# Minibinder substitutions against UPF0310 protein Ani05nite_74300

Target, UPF0310 protein Ani05nite_74300: MRHWLGVVCRDHVRRGTGLGIAQLGHGKRDGLARLAAGDWLVYYSPRTSLRGGEPLQACTAIGQVADDEIWQADEGDFRPWRRRVRYVDGAAETPIKSLALDLTAAPGWGQQLRRGLVPLSEHDFTVIHGAMLAPVPAS

Starting binder: QDDEDEYWKELERLYRRFLAEMYRKRAAAGLSGDASNSDEGRELREMRAAGELSFLSDDEYWRIMNELSLQ

Here is the predicted structure of the unmutated complex.
Amino acid sequence: MRHWLGVVCRDHVRRGTGLGIAQLGHGKRDGLARLAAGDWLVYYSPRTSLRGGEPLQACTAIGQVADDEIWQADEGDFRPWRRRVRYVDGAAETPIKSLALDLTAAPGWGQQLRRGLVPLSEHDFTVIHGAMLAPVPAS
Amino acid sequence: QDDEDEYWKELERLYRRFLAEMYRKRAAAGLSGDASNSDEGRELREMRAAGELSFLSDDEYWRIMNELSLQ
């Protein structure tokens, strides 16, 4: 069982989680084909939106790959590859810089995320999972 | 400095540049009003095929297509 970080803006995350799918790695197949049923997927959103968004830099969703199927969608002008994901309801949106991650401790970490889908270490996943699934305290 | 944030700000700027060119072409063709999401997707693909989006790298083009998807 492996762990993955998908990189898209929050408005895309909200649309994808609403449909129960993952469409990552710029819509290409190669990254998604590396995922297996039961693997964990964390979404990281650098911004709220491409269209006039603001910096966010937060983990915005988390789920598990639901099965081994990978298929190509047809949106007419775009034919992205997709996987089914069973998303955790109510996962807390978590600023990535509030977490002690090996990923963000590395110089130039943001450039590695330009690939759009990258592996997470077990350590980093455990930190993210704990933060996103923790009960939200009253403020 | 956060290289990640600069990358995404530049991507948004390039997307806005595409929109400006698209709306200029629509106005020249006598079209008014906002383009639909499907109009944007079509124009993005067609303008790229015509070599009119040379300011976008291939990765930037596909990232934009993916970010706008699921509409």
């Amino acid at each position: 069982m492996r762990h993955w970080l998908g990189v898209v803006c929050r408005d895309h995350v909200r649309r994808g989680t609403g449909l129960g799918i993952a469409q990552l790695g710029h819509g290409k197949r190669d990254g998604l084909a590396r995922l297996a049923a039961g693997d964990w997927l964390v979404y990281y959103s650098p911004r709220t939106s491409l269209r006039g968004g603001e910096p966010l830099q937060a983990c915005t969703a988390i789920g598990q790959v639901a099965d081994d199927e990978i298929w190509q969608a047809d949106e007419g002008d775009f034919r992205p590859w997709r996987r089914r994901v069973r998303y955790v309801d109510g996962a807390a949106e978590t600023p990535i810089k509030s977490l002690a991650l090996d990923l963000t401790a590395a110089p130039g970490w943001g450039q590695q995320l330009r690939r759009g889908l990258v592996p997470l270490s077990e350590h980093d996943f455990t930190v993210i999972h704990g933060a996103m699934l923790a009960p939200v305290p009253a403020s | 400095q956060d290289d990640e944030d600069e990358y995404w700000k530049e991507l948004e700027r390039l997307y806005r540049r595409f929109l400006a060119e698209m709306y200029r072409k629509r106005a020249a063709a006598g079209l008014s009003g906002d383009a639909s999401n499907s109009d944007e997707g079509r124009e993005l693909r067609e303008m790229r095929a015509a070599g009119e989006l040379s300011f976008l790298s291939d990765d930037e083009y596909w990232r934009i297509m993916n970010e706008l998807s699921l509409q």

All structures and outcomes here are computed predictions, untested by experiment.

Variant 1. E12Q+R45N+N66T. Binder E12 and R45 form salt bridges with target R47 and D77, while binder N66 hydrogen-bonds to target Q23 and G27. This form is predicted to perform worse than the parent sequence. Both bridges and both hydrogen bonds disappear, and either loss could explain the decline.

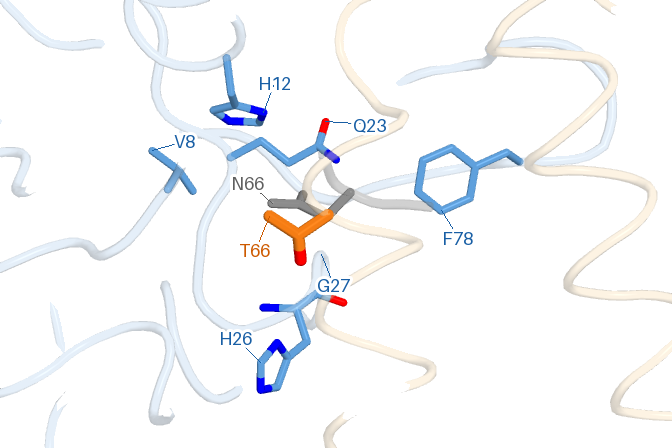
N66T near target Q23, H26 and G27, with the old side chain gray, the new one orange and target residues blue. The close-ups each come from a single predicted structure, whose polar contacts are dashed; only those that persist from model to model count as bonds in the text.

Variant 2. D2S+W8Y+E12V. Binder D2 and E12 pair with target K97 and R47; binder W8 rests against target C9, P46 and R47. The set appears highly detrimental to predicted binding. The binder cannot be placed reliably, so no contacts explain why.

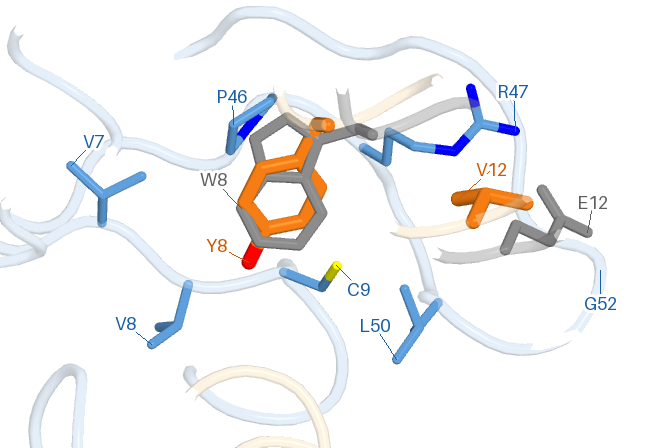
W8Y+E12V beside target C9, P46, R47 and L50.

Variant 3. Y7F+R45A+L70V. Binder Y7 touches target R114, binder R45 pairs with target D77, and binder L70, in the tail, lies against target H12, R15 and I21. Modelled engagement wanes sharply. With no dependable pose, the cause stays unresolved.

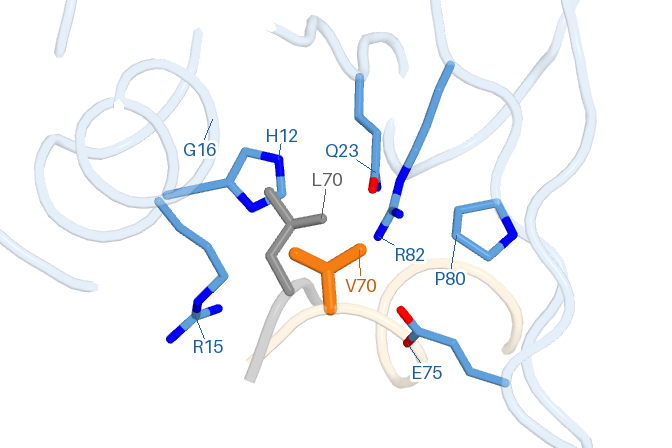
L70V among target H12, R15, Q23 and E75.

Variant 4. Y7D+R16S+S69W. Binder Y7 touches target R114, binder R16 grazes target G52, and binder S69 hydrogen-bonds to target Q23 and E75. The computed verdict is roughly neutral for binding, and the parent sequence stays. D7 gains a salt bridge to target R114, and W69 spreads across target H12, R15, I21 and R82, perhaps offsetting the lost serine bonds.

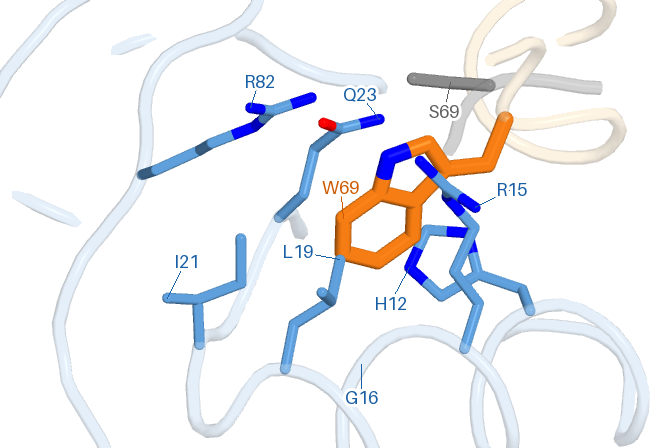
S69W with target H12, R15, I21 and R82.

Variant 5. D2P+W8Y+G41S. Binder D2 pairs with target K97, binder W8 covers target C9, P46 and R47, and binder G41 skims target D77. Predicted affinity increases, making this the parent sequence. Y8 keeps those partners and adds target V7, P2 loses the salt bridge, and S41 remains marginal. The smaller ring may fit better, though its effect is not isolated.

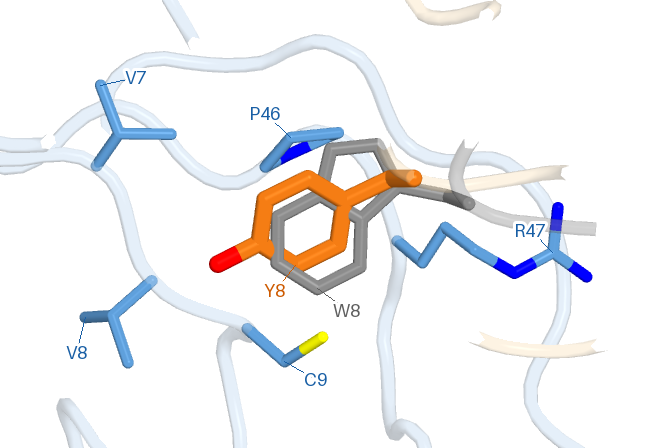
W8Y beside target V7, C9, P46 and R47.

Variant 6. E12Y+Y15V+L70R. In binder helix 1, E12 pairs with target R47 and Y15 leans on target L50 and R51; binder L70 meets target H12, R15 and I21. This form is expected to perform far worse than the parent sequence. No reliable pose emerges, so repulsion between R70 and target R15 is only a guess.

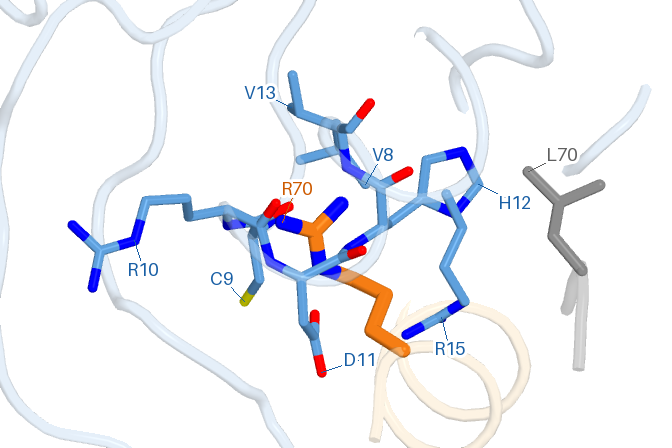
L70R, overlaid on the parent pose, near target D11, H12 and R15.

Variant 7. W62Y+R63E+E67F. In binder helix 3, W62 and R63 touch target H26, while E67 hydrogen-bonds to the target C9 backbone. The combination appears detrimental to modelled binding. Y62 loses the old ring's contact with target F78, and F67 still touches target C9 but cannot hydrogen-bond through its side chain. Both losses plausibly contribute.

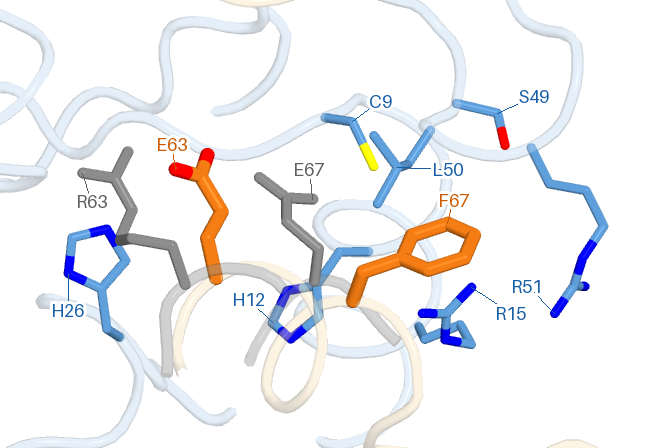
R63E+E67F with target C9, H26, L50 and R51.

Variant 8. E4V+N37L. Binder E4 rests on target W109, and binder N37 hydrogen-bonds to target R51. Predicted engagement intensifies, and both substitutions carry forward. V4 makes a backbone-to-backbone bond with target G110 and touches target L113 and R114, while L37 lies against target R51. Binder P2 and D3 also gain contacts, suggesting a better-seated N-terminus.

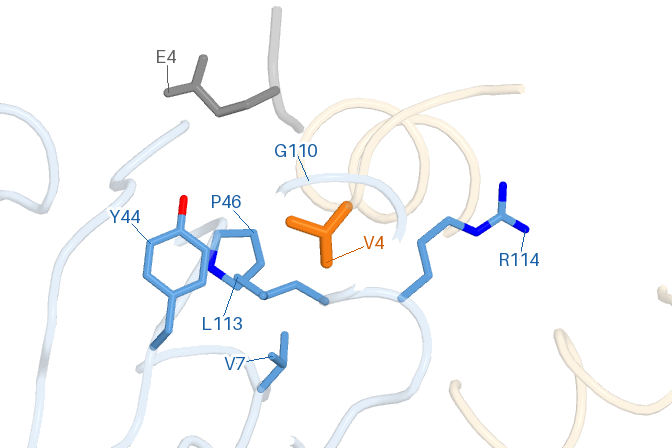
E4V near target G110, L113 and R114, with the old binder overlaid on the new pose.

Variant 9. E12V+R24K+S41R+R63Q. Binder E12 touches target L50, binder R63 bonds to target H26 and R114, and binder R24 and S41 lack steady contacts. The computed verdict is stabilizing for binding, so this becomes the parent sequence. R41 forms salt bridges with target E75 and D77, V12 contacts target R47 and L50, and Q63 retains target H26. Charge complementarity at the acidic loop is a likely contributor, although no substitution is tested alone.

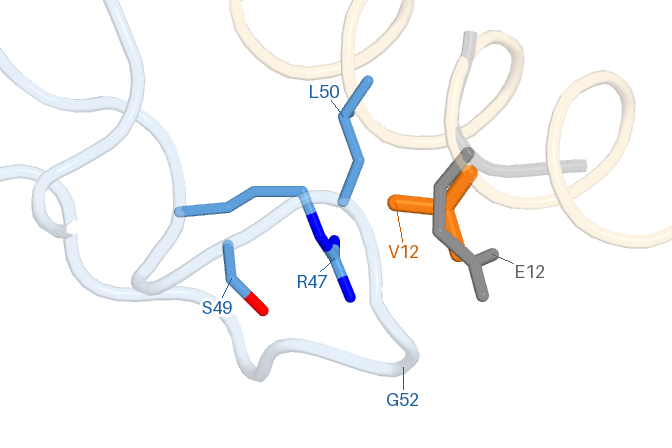
E12V beside target R47, S49 and L50.

Variant 10. N66Y+E67N. Binder N66 hydrogen-bonds to target Q23 and the G27 backbone; binder E67 bonds to target C9 and sits near like-charged target D11. Predicted affinity decreases relative to the parent sequence. N67 keeps its bond without the repulsion, but Y66 loses target G27 and binder S69 releases target E75. The bulky ring may disturb this polar network.

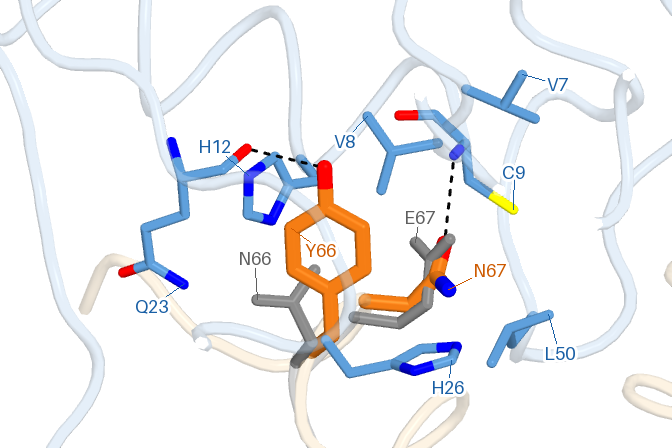
N66Y+E67N among target V8, C9, H12 and Q23.

Variant 11. V4W+R41H+E67S. Binder V4 sits at target G110 and L113, binder R41 bridges target E75 and D77, and binder E67 bonds to target C9. This form is predicted to perform far worse than the parent sequence. W4 moves toward target I96, K97 and W109, H41 forms neither salt bridge, and S67 loses target C9. Several anchors seem to weaken together.

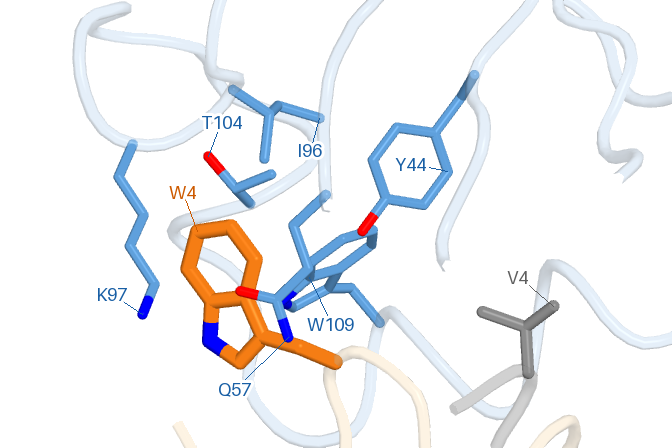
V4W near target I96, K97 and W109, with the old binder overlaid on the new pose.

Variant 12. P2E+D5S+E40Q+M65K. Binder P2 bonds through its backbone to target R114, and binder D5 to target Y44 and Q57 by hydrogen bonds; binder E40 and M65 meet target R51 and F78, respectively. The set appears strongly detrimental to predicted binding. K65 gains a salt bridge to target D77, probably outweighed by the lost bonds to target R114 and Y44 and the lost bridge to target R51.

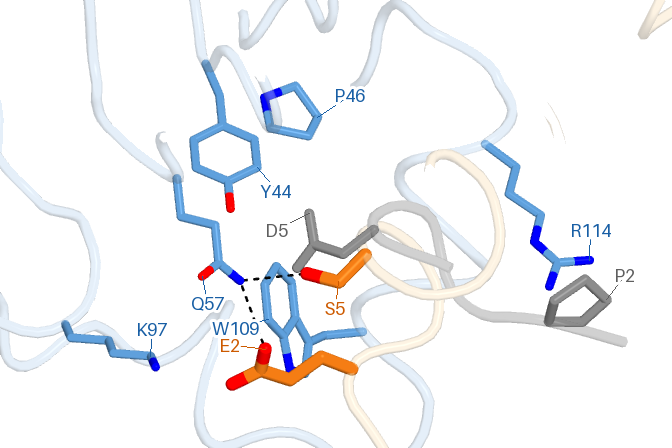
P2E+D5S with target Y44, Q57, W109 and R114.

Variant 13. L37F+R42K+R45Q. In binder helix 2, L37 touches target R15, while R42 and R45 contact target D77. Modelled engagement persists about unchanged, and the parent sequence stays. F37 lies on target R51, K42 disengages and Q45 retains target D77. These arginines seem dispensable while binder R41 is present.

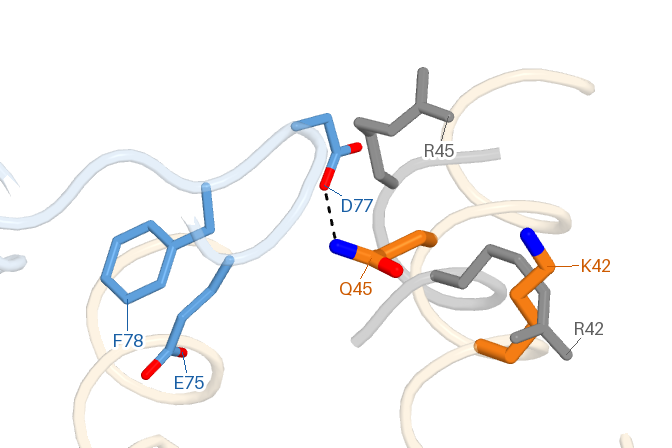
R42K+R45Q near target E75, D77 and F78.

Variant 14. L11Y+M65A+L68Y+L70P. Binder L11 and L68 brush target L50 and R15, binder M65 touches target F78, and binder L70 nestles among target H12, R15, L19 and I21. The computed verdict is strongly destabilizing for binding. Proline might distort the tail, but there is no trustworthy pose to support this.

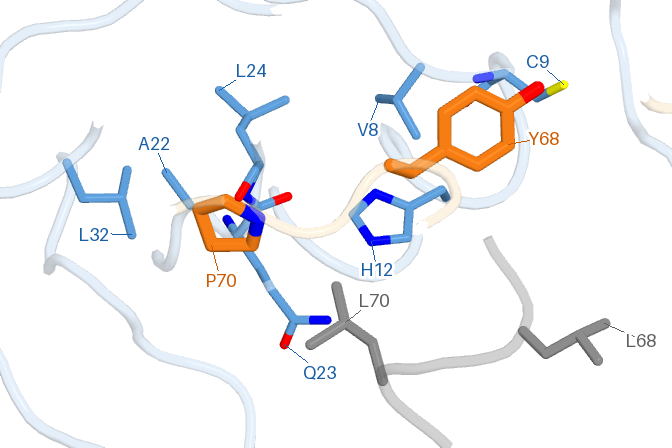
L68Y+L70P, overlaid on the parent pose, near target H12, Q23 and L24.

Variant 15. P2D+V12A+L70V. Binder P2 bonds to target R114, binder V12 touches target R47 and L50, and binder L70 reaches target L19 and I21. Expected affinity decreases. A12 keeps its partners, but D2 loses the backbone bond and V70 no longer touches target H12 or L19. Valine may be too short for this patch.

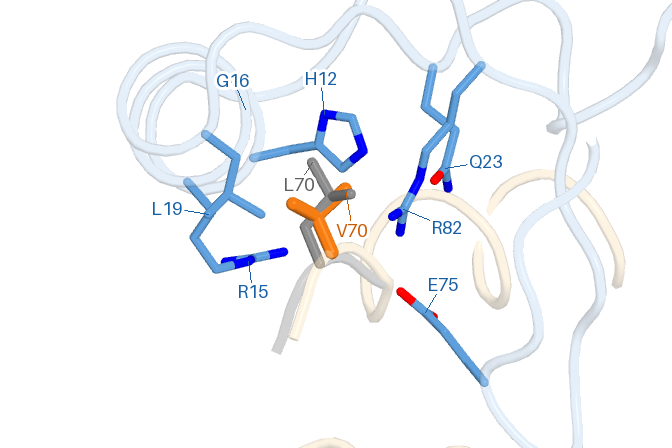
L70V beside target H12, R15, L19 and Q23.

Variant 16. Y7D+V12I+N66L+L70E. Binder Y7 touches target R114, binder V12 touches target R47 and L50, and binder N66 and L70 both contact target H12, among others. This form is predicted to perform far worse than the parent sequence. D7 and E70 gain salt bridges to target R114 and R15, but E70 approaches acidic target E75 and L66 makes no hydrogen bonds. The new charge pairs apparently cannot replace the lost bonding and hydrophobic contact.

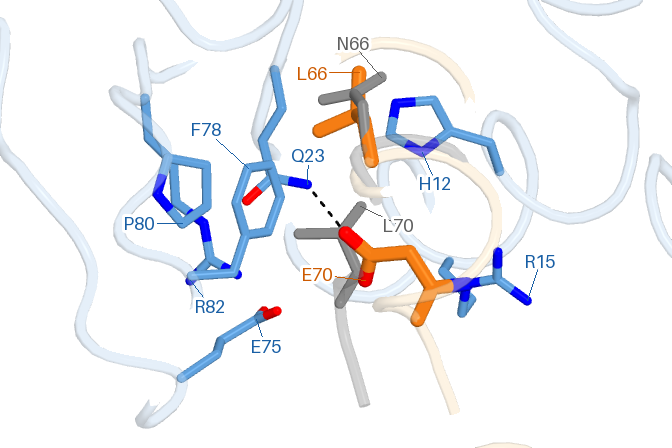
N66L+L70E among target H12, R15, Q23 and E75.

Variant 17. V4F+V12E+N66V+E67Y. Binder V4, N66 and E67 bond to the target backbone at G110, G27 and C9, respectively; binder V12 touches target R47 and L50. The combination appears highly detrimental to modelled binding. E12 pairs with target R47 and Y67 bonds to target D11 and S49, but those backbone bonds all vanish, which likely matters more.

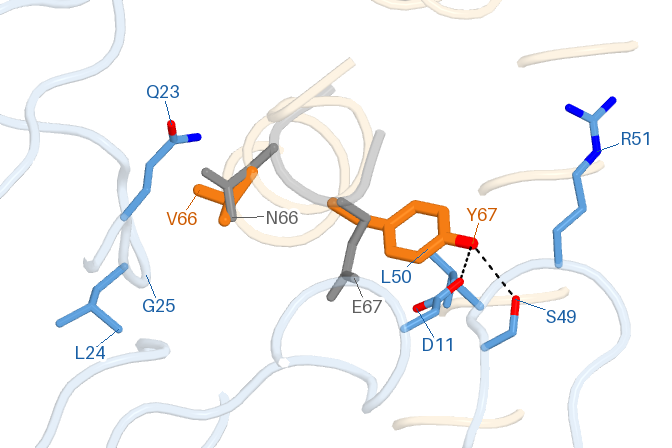
N66V+E67Y with target D11, G25, S49 and L50.

Variant 18. R41H+S69R. Binder R41 bridges target E75 and D77, and binder S69 hydrogen-bonds to target Q23 and E75. Predicted engagement wanes sharply. R69 pairs with target D77, but H41 only grazes it, and the binder N-terminus loses contacts with target G110 and R114. Arginine at 69 seems unable to stand in for arginine at 41.

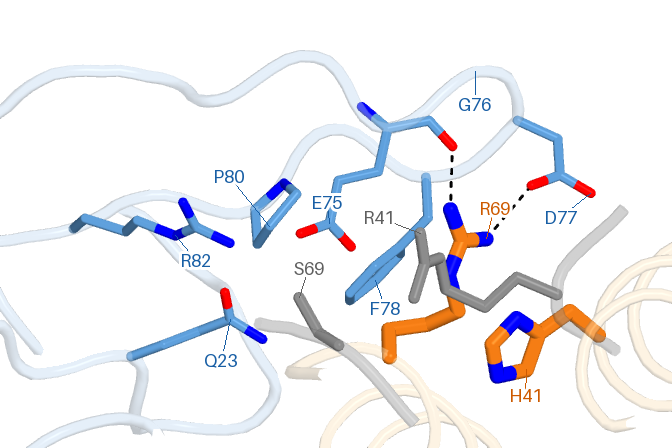
R41H+S69R near target E75, D77 and F78.

The best design is variant 9, predicted to bind far better than the start. It carries D2P+E4V+W8Y+E12V+R24K+N37L+G41R+R63Q.

Final binder: QPDVDEYYKELVRLYRRFLAEMYKKRAAAGLSGDASLSDERRELREMRAAGELSFLSDDEYWQIMNELSLQ

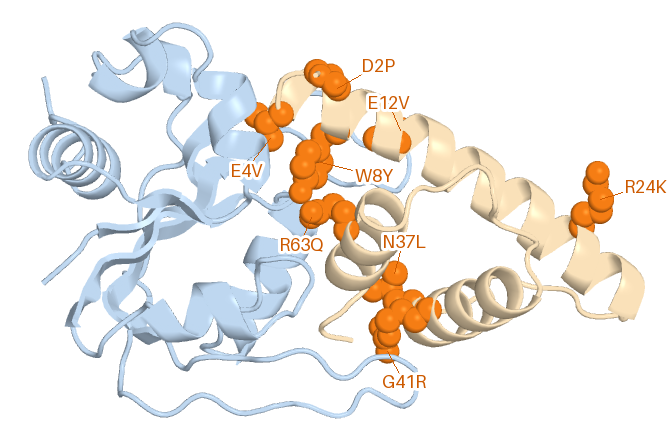
The final complex, with the target pale blue, the binder pale orange and side chains that differ from the start as orange spheres.

Every variant combines substitutions, so preferences at single positions are inferences. In binder helix 1, the predictions favor a compact hydrophobic residue at 4 beside target G110 and L113, tyrosine at 8 against target V7, C9 and P46, and valine at 12 on target R47 and L50. They also favor keeping binder D5 bonded to target Y44 and Q57. In helix 2, they favor an acid at 40 facing target R51 and arginine at 41 facing target E75 and D77, while 42 and 45 look more tolerant.

Toward the binder C-terminus, the predictions favor N66 and E67, whose polar side chains bond to the target backbone, and L70, which covers target H12, R15, L19 and I21. Every variant replacing one of these fares worse. The predictions also discourage large aromatics at binder position 4, histidine at 41, and new salt bridges gained at the expense of backbone hydrogen bonds.